Substitutions in a minibinder against a DUF2808 protein

The target is a DUF2808 domain-containing protein from Oscillatoriales.

Target sequence: MRSIPYRSDRVRILIYTAAIALALATSIPADNASARTEGGLHVEGAVQFPQNRSRIVRHTIRFHIPQGSSPLSQLNIDVPEGIRISDNIALTDKSGRKIDANISVMGNKVIVDFPQPIAPESKLKLDLNNIRRRGVSNAWIYRVSAKLVGLEADVPIGIAQIRVY

Starting binder: SREEELRALFEELKPKFIEFIEEERSKYDYFDLEDAAFPYAQKVFEGLEGYSLEDYEFLYLAYMDFISEYLQ

This is the structural model for those sequences.
Amino acid sequence: MRSIPYRSDRVRILIYTAAIALALATSIPADNASARTEGGLHVEGAVQFPQNRSRIVRHTIRFHIPQGSSPLSQLNIDVPEGIRISDNIALTDKSGRKIDANISVMGNKVIVDFPQPIAPESKLKLDLNNIRRRGVSNAWIYRVSAKLVGLEADVPIGIAQIRVY
Amino acid sequence: SREEELRALFEELKPKFIEFIEEERSKYDYFDLEDAAFPYAQKVFEGLEGYSLEDYEFLYLAYMDFISEYLQ
């Protein structure tokens, strides 16, 4: 008997692990493009407060930087039509501590620079406070990309979709 | 003034918001606590009768100012 069955068993375990990882990547909701970010930073959720048609609201986007990701040096957020961003923007970690960041609002973009790159195994909460909703839309899509340490190109990490009724 | 009336109402409700947050704080991490606190506050405000949409807007803005300071 060749030792291939032993190695085949180990290879099947590794294939299982890879398949599980791919299945987890494909389990990201269809309205999120972050499924293409292999083992990387992704949008974990988004919400509006209040959840109604109030004119002035807060939009919150949560991000997860998983184990194995390169550190996060910049977030780049495309603001959808019908949203006017204020300068009241905050970032906090999962313990509620304020994260130091240089935040710029440039037209329809919010650019968040991290002087100290955010380590993997981190969760972030971005609060866009006192934003003004315009028009009749009750659904908005923020498109998010990132700069990671050691990568020159921006990495699209997905969308944050908010809907109210 | 209407704004003074709404501020007084908010201050009357604020201990209720604080009580909820402090009861839930031991059960959740920070993100989960906030996720619970906002729906609770909205439920409290929407249980009020006789208020206009502008009145609710004032109360929601007051809550957002309060909570951003209180949880930070």
């Amino acid at each position: 008997m060749r030792s291939i069955p032993y190695r085949s068993d180990r290879v099947r375990i590794l294939i299982y692990t890879a398949a599980i990882a791919l299945a987890l990547a494909t389990s990201i909701p269809a309205d999120n493009a972050s499924a293409r970010t292999e083992g990387g930073l992704h949008v974990e959720g988004a919400v509006q407060f209040p959840q109604n048609r109030s004119r002035i609201v807060r939009h919150t986007i949560r991000f997860h930087i998983p184990q194995g990701s390169s550190p996060l040096s910049q977030l780049n957020i495309d603001v959808p039509e019908g949203i006017r961003i204020s300068d009241n923007i905050a970032l906090t970690d999962k313990s509620g501590r304020k994260i130091d960041a240089n935040i710029s609002v440039m037209g329809n973009k919010v650019i968040v620079d991290f002087p100290q790159p955010i380590a993997p195994e981190s969760k972030l909460k971005l609060d866009l406070n006192n934003i003004r909703r315009r028009g009749v839309s009750n659904a908005w899509i923020y498109r998010v990309s990132a700069k990671l340490v050691g990568l020159e190109a921006d990495v699209p990490i997905g969308i944050a979709q908010i809907r109210v009724y | 003034s209407r704004e003074e009336e709404l501020r007084a109402l908010f201050e009357e409700l604020k201990p209720k918001f604080i009580e909820f947050i402090e009861e839930e704080r031991s059960k959740y991490d920070y993100f989960d606590l906030e996720d619970a606190a906002f729906p609770y506050a909205q439920k409290v405000f929407e249980g009020l009768e006789g208020y206009s949409l502008e009145d609710y807007e004032f109360l929601y803005l007051a809550y957002m100012d309060f909570i951003s300071e209180y949880l930070q």

All structures and outcomes here are computed predictions, and none comes from a laboratory measurement.

1. With aspartate in place of the binder's Phe38 and valine in place of Leu61, predicted affinity increases greatly. Phe38 lies against target Phe49 and Arg58; aspartate keeps the first contact and forms a salt bridge with the arginine. Valine, like leucine, touches target Ile56. The binder shifts, pairing its Asp32 with target Arg62 and Lys125. Better charge matching is a likely cause, though neither substitution is tested alone. This mutant becomes the template.

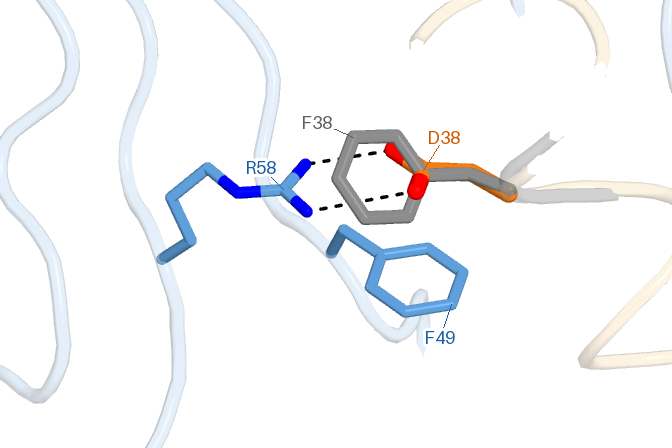
Aspartate in place of Phe38 near target Phe49 and Arg58, with the old binder overlaid on the new pose (old side chain gray, new orange, target residues blue). Dashes in these pictures mark polar contacts in a single prediction; only those that persist from model to model count as bonds in the text.

2. Glutamate in place of Ala8 and aspartate in place of Met64 are expected to reduce affinity sharply. Ala8 has no stable target contact, whereas Met64 nestles among target Phe49, Pro50, Val57 and Arg58. Losing that packing may matter in this template, but the mutant cannot be placed reliably and either substitution could be responsible.

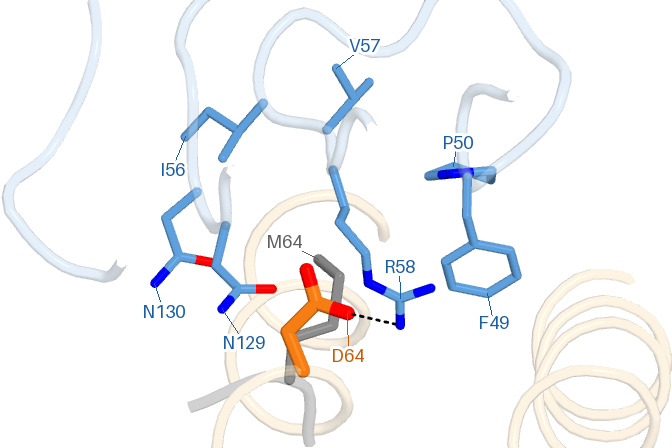
Aspartate in place of Met64, with target Phe49, Pro50, Val57 and Arg58.

3. For tyrosine in place of Asp38 and valine in place of Tyr40, the predicted effect is strongly negative. No dependable pose emerges. Tyr40 has no regular target partner, so removal of the salt bridge from Asp38 to target Arg58 is the more obvious suspect.

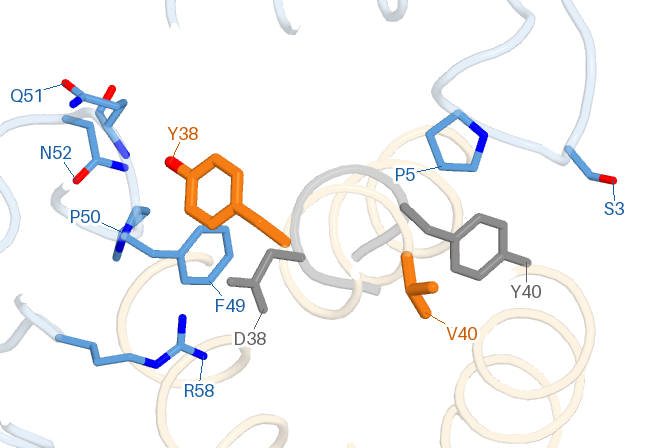
Tyrosine in place of Asp38 and valine in place of Tyr40, overlaid on the template's pose near target Phe49 and Arg58.

4. With tryptophan in place of Tyr60 and tyrosine in place of Met64, predicted affinity decreases steeply. Tryptophan still meets target Phe49 and Pro50, and the new tyrosine hydrogen-bonds to that phenylalanine's backbone. However, binder Tyr63 leaves target Phe49, and binder Glu57 loses its hydrogen bond to the backbone of target Arg55. The larger rings may push the helix out of position.

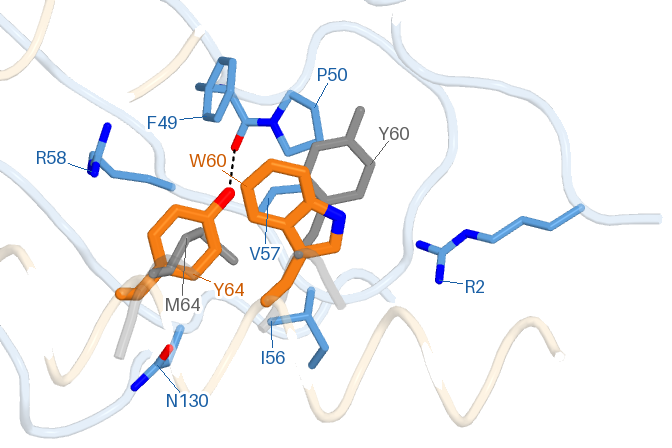
Tryptophan in place of Tyr60 and tyrosine in place of Met64, with target Phe49, Pro50 and Arg58.

5. Proline in place of Glu34 and lysine in place of Glu57 have a strongly negative predicted effect. In the template, Glu34 pairs with target Arg58 and Lys125, and Glu57 with target Arg55. The mutant's pose is uncertain, but proline probably distorts the second helix, while lysine would face a like charge.

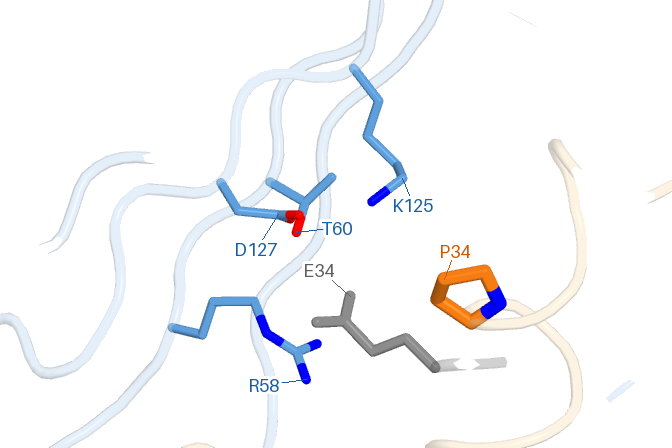
Proline in place of Glu34, with target Arg58, Lys125 and Asp127.

6. Leucine in place of Val61 and glutamate in place of Asp65 are expected to reduce affinity. Leucine preserves the contact with target Ile56, but glutamate loses aspartate's hydrogen bond to target Asn130, perhaps because it is too long. New contacts between binder Gln42 and target Gln51 apparently do not compensate.

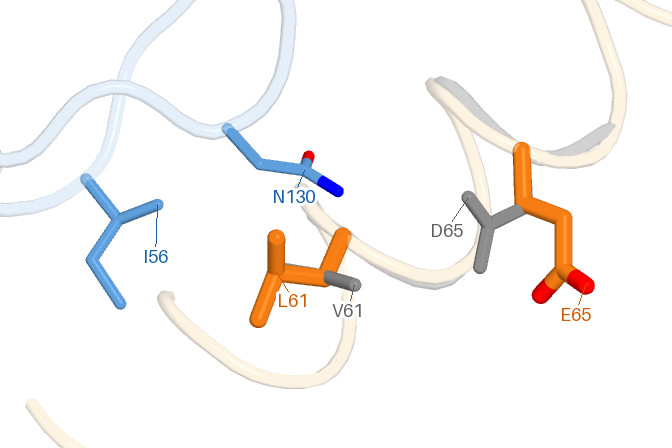
Leucine in place of Val61 and glutamate in place of Asp65 near target Ile56 and Asn130, with the old binder overlaid.

7. Given asparagine in place of Asp32 and arginine in place of Glu57, predicted affinity decreases greatly. Asparagine gives up the salt bridges to target Arg62 and Lys125, and arginine puts a positive charge beside target Arg55, formerly the glutamate's partner. Both changes plausibly weaken the match to this basic surface.

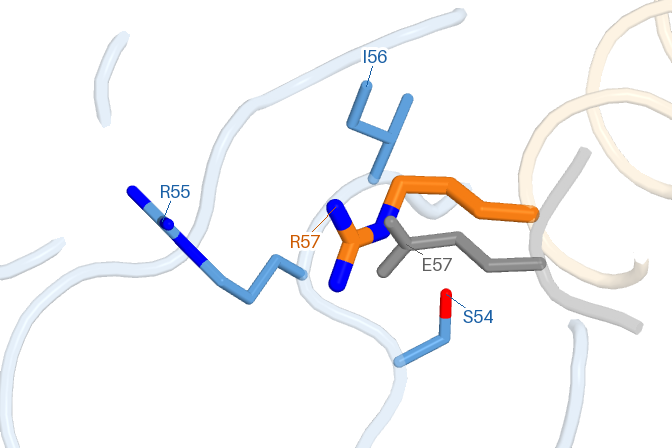
Arginine in place of Glu57, with target Ser54, Arg55 and Ile56.

8. Tyrosine in place of Glu57 and proline in place of Tyr63 give a large negative predicted effect. The substitutions remove the acid that pairs with target Arg55 and a ring that rests on target Phe49. Proline may also kink the third helix, although there is no trustworthy pose to show it.

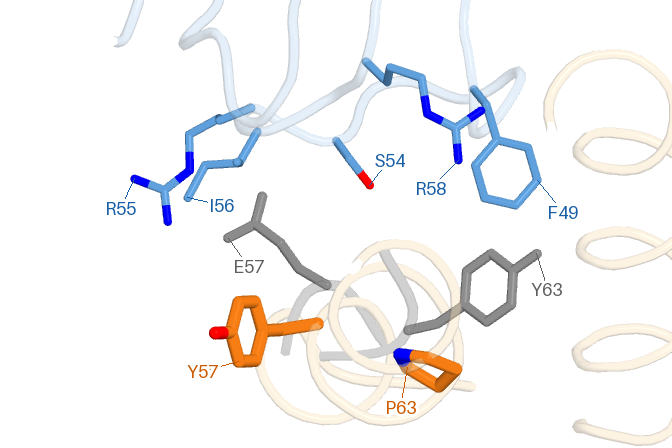
Tyrosine in place of Glu57 and proline in place of Tyr63, overlaid on the template's pose near target Phe49 and Arg55.

9. With aspartate in place of Glu57 and methionine in place of Ile67, predicted affinity decreases. The shorter acid retains the salt bridge to target Arg55 and touches target Ile56, but loses the hydrogen bond to the arginine's backbone. Methionine lacks isoleucine's glancing contact with target Arg58. Reach, as well as charge, may matter at binder position 57.

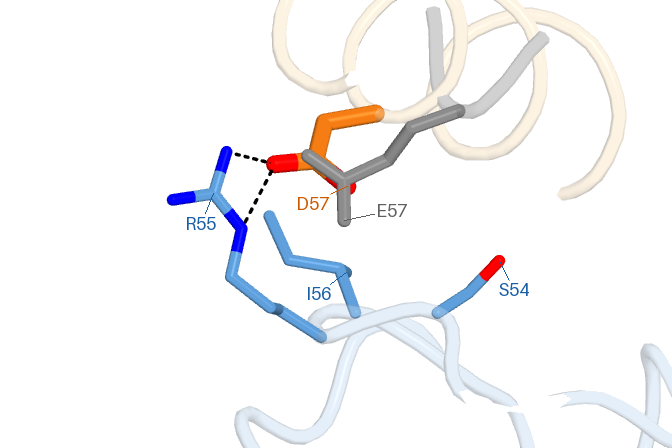
Aspartate in place of Glu57, with target Arg55 and Ile56.

10. Aspartate in place of Glu34 and tyrosine in place of Asp38 are expected to reduce affinity greatly. The new aspartate keeps the salt bridges to target Arg58 and Lys125. Tyrosine offers that arginine packing and a hydrogen bond but no charge, and binder Asp32 loses its salt bridges as the pose moves. Together with mutant 3, this suggests that binder position 38 prefers an acid to a ring.

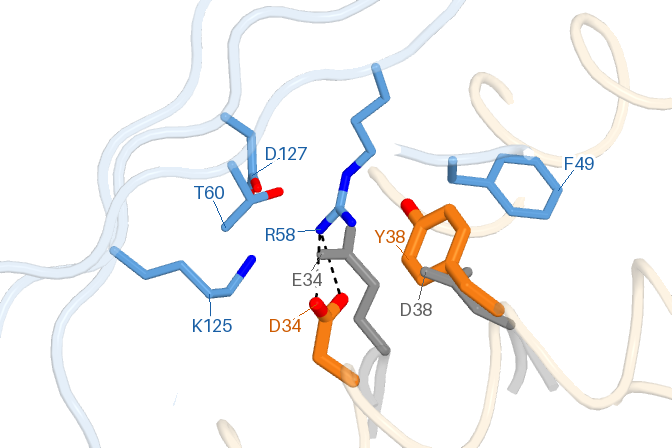
Aspartate in place of Glu34 and tyrosine in place of Asp38, with target Phe49, Arg58 and Lys125.

11. For asparagine in place of Pro39 and lysine in place of Ser68, the predicted effect is positive. Serine only grazes target Asn88 and Asn129, whereas the longer lysine hydrogen-bonds to the former. Neither residue at position 39 has a stable target contact, but removing proline may relax the second helix. In the shifted pose, binder Asp29 gains a salt bridge to target Lys94, while binder Asp32 loses one to target Lys125. This mutant is the new template.

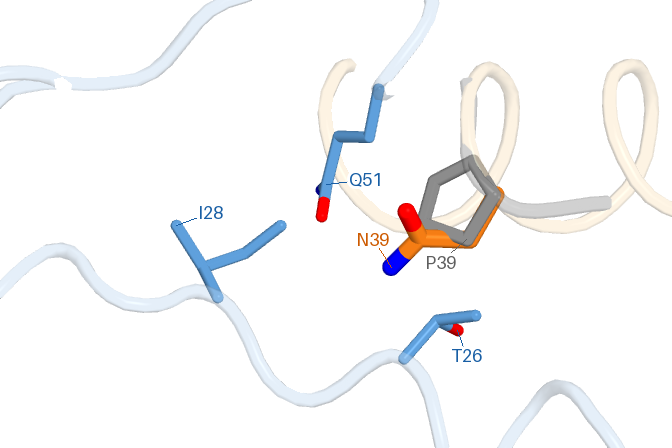
Asparagine in place of Pro39, with target Thr26, Ile28 and Gln51 and the old binder overlaid.

12. Leucine in place of Val61 and aspartate in place of Met64 leave predicted affinity essentially unchanged. Leucine only brushes target Ile56, and aspartate trades methionine's packing for a salt bridge to target Arg58. Binder Lys68 switches from target Asn88 to target Asp127. Gains and losses seem to cancel, so aspartate at position 64, also present in mutant 2, is tolerated in this setting. The template stays the same.

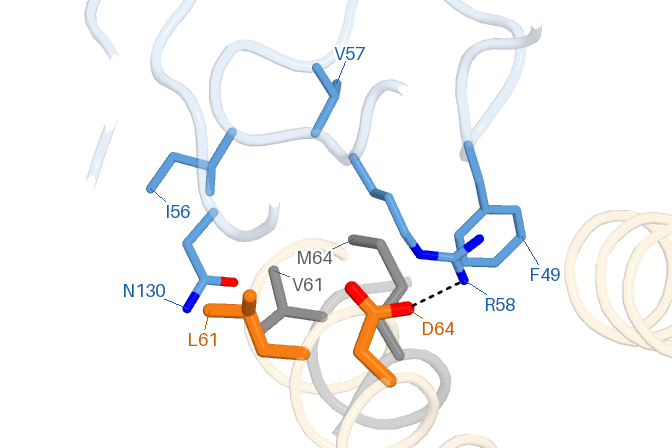
Leucine in place of Val61 and aspartate in place of Met64, with target Phe49, Ile56 and Arg58.

13. With serine in place of Gly47 and arginine in place of Tyr60, predicted affinity decreases sharply. Position 47 makes no lasting target contact either way. Arginine keeps tyrosine's contact with target Pro50 and hydrogen-bonds to target Ser54, but loses target Phe49. The missing aromatic packing is a plausible cause.

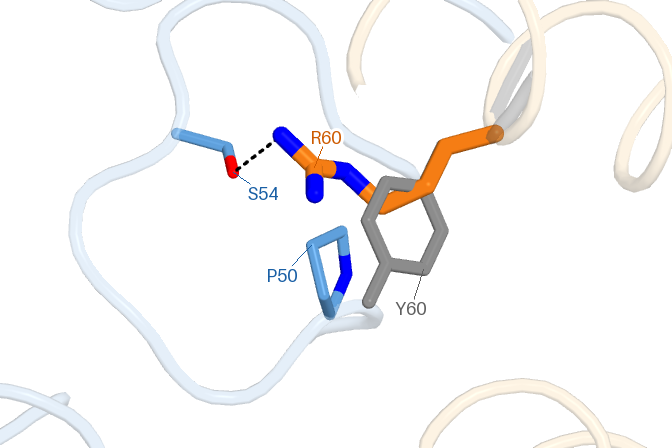
Arginine in place of Tyr60 near target Pro50 and Ser54, with the old binder overlaid.

14. Arginine in place of Tyr30 and glutamate in place of Phe31 have a strongly negative predicted effect. Phe31 covers a broad target patch comprising Arg62, Thr92 to Lys94, and Lys123 to Lys125; glutamate makes only a salt bridge to target Arg62. Arginine stays against target Ser95 and Gly96 but loses target Lys125. Even on a basic surface, a charge pair seems a poor exchange for extensive packing.

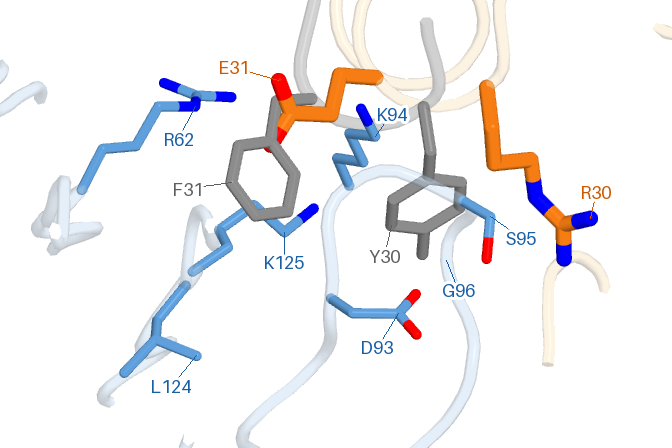
Arginine in place of Tyr30 and glutamate in place of Phe31, with target Arg62, Lys94, Ser95 and Lys125.

15. Serine in place of Asp35 and lysine in place of Asp38 are expected to reduce affinity severely. These aspartates pair with target Arg62 and Arg58, respectively. The mutant has no reliable placement, probably because both salt bridges are removed and lysine would confront an arginine.

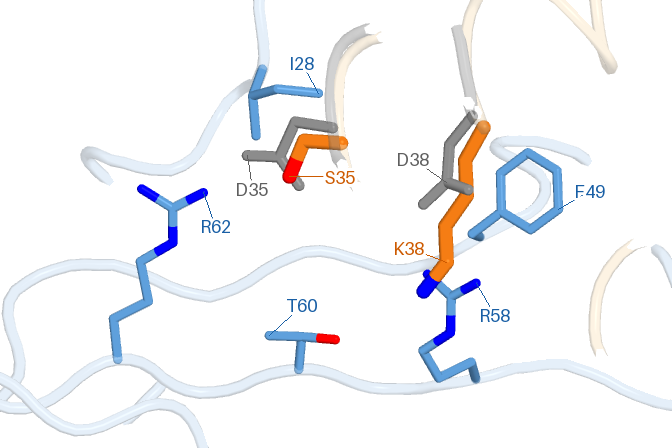
Serine in place of Asp35 and lysine in place of Asp38, overlaid on the template's pose near target Arg58 and Arg62.

16. Arginine in place of Glu34 and isoleucine in place of Tyr40 are expected to enhance affinity. Glutamate pairs with target Lys125 but sits near the acidic target Asp127. Arginine pairs with that aspartate and hydrogen-bonds to target Thr60, despite the nearby positive charges of target Arg58 and Lys125. Unlike tyrosine, isoleucine settles against a target helix at Ile15, Ala18 and Ala19, and the binder's first helix now meets target Ile4. Binder Asp32 and Asp35 lose their salt bridges to target Arg62. The new charge pair, the added hydrophobic surface or both may explain the gain, and both substitutions are kept.

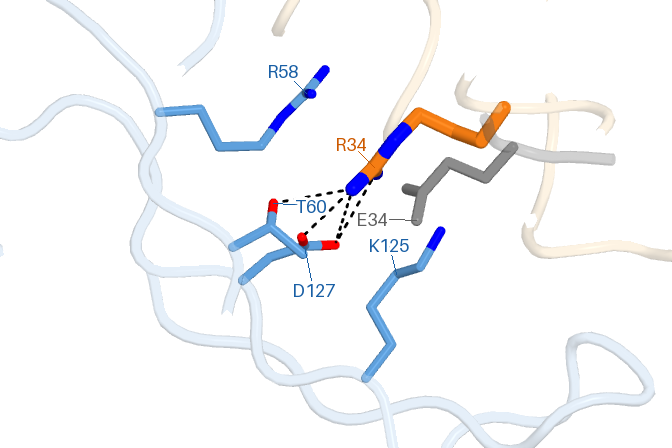
Arginine in place of Glu34, with target Arg58, Thr60, Lys125 and Asp127.

Mutant 16 is the best design overall, with a confidently modelled interface and predicted affinity far above that of the starting binder. It carries Arg34, Asp38, Asn39, Ile40, Val61 and Lys68.

Final binder: SREEELRALFEELKPKFIEFIEEERSKYDYFDLRDAADNIAQKVFEGLEGYSLEDYEFLYVAYMDFIKEYLQ

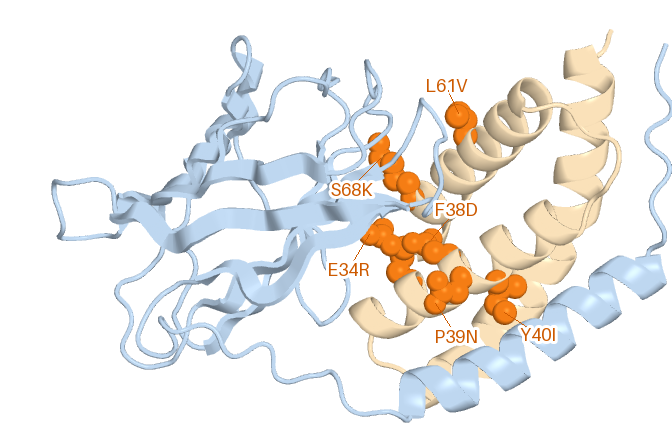
The final complex, with the target pale blue, the binder pale orange and the substituted side chains as orange spheres.

The predictions favor a binder that combines aromatic packing with well-placed charges, although paired substitutions leave individual contributions uncertain. Rings suit binder positions 30 and 31, at the target patch around Lys94 and Ser95, and positions 60 and 63, against target Phe49. Aspartate is favored at position 38, facing target Arg58. So is glutamate at 57, though in the final pose it touches target Ile56 rather than pairing with target Arg55.

Arginine at binder position 34, facing target Asp127, does well alongside isoleucine at 40, against the hydrophobic target helix. Asparagine at 39 likewise does well with lysine at 68, which reaches target Asn88. Valine at 61 and methionine at 64 supply nonpolar packing, though a leucine and aspartate pair is tolerated there. The predictions disfavor new prolines within helices, positive charges at 38, 57 or 60, and enlarging 60 and 64 together.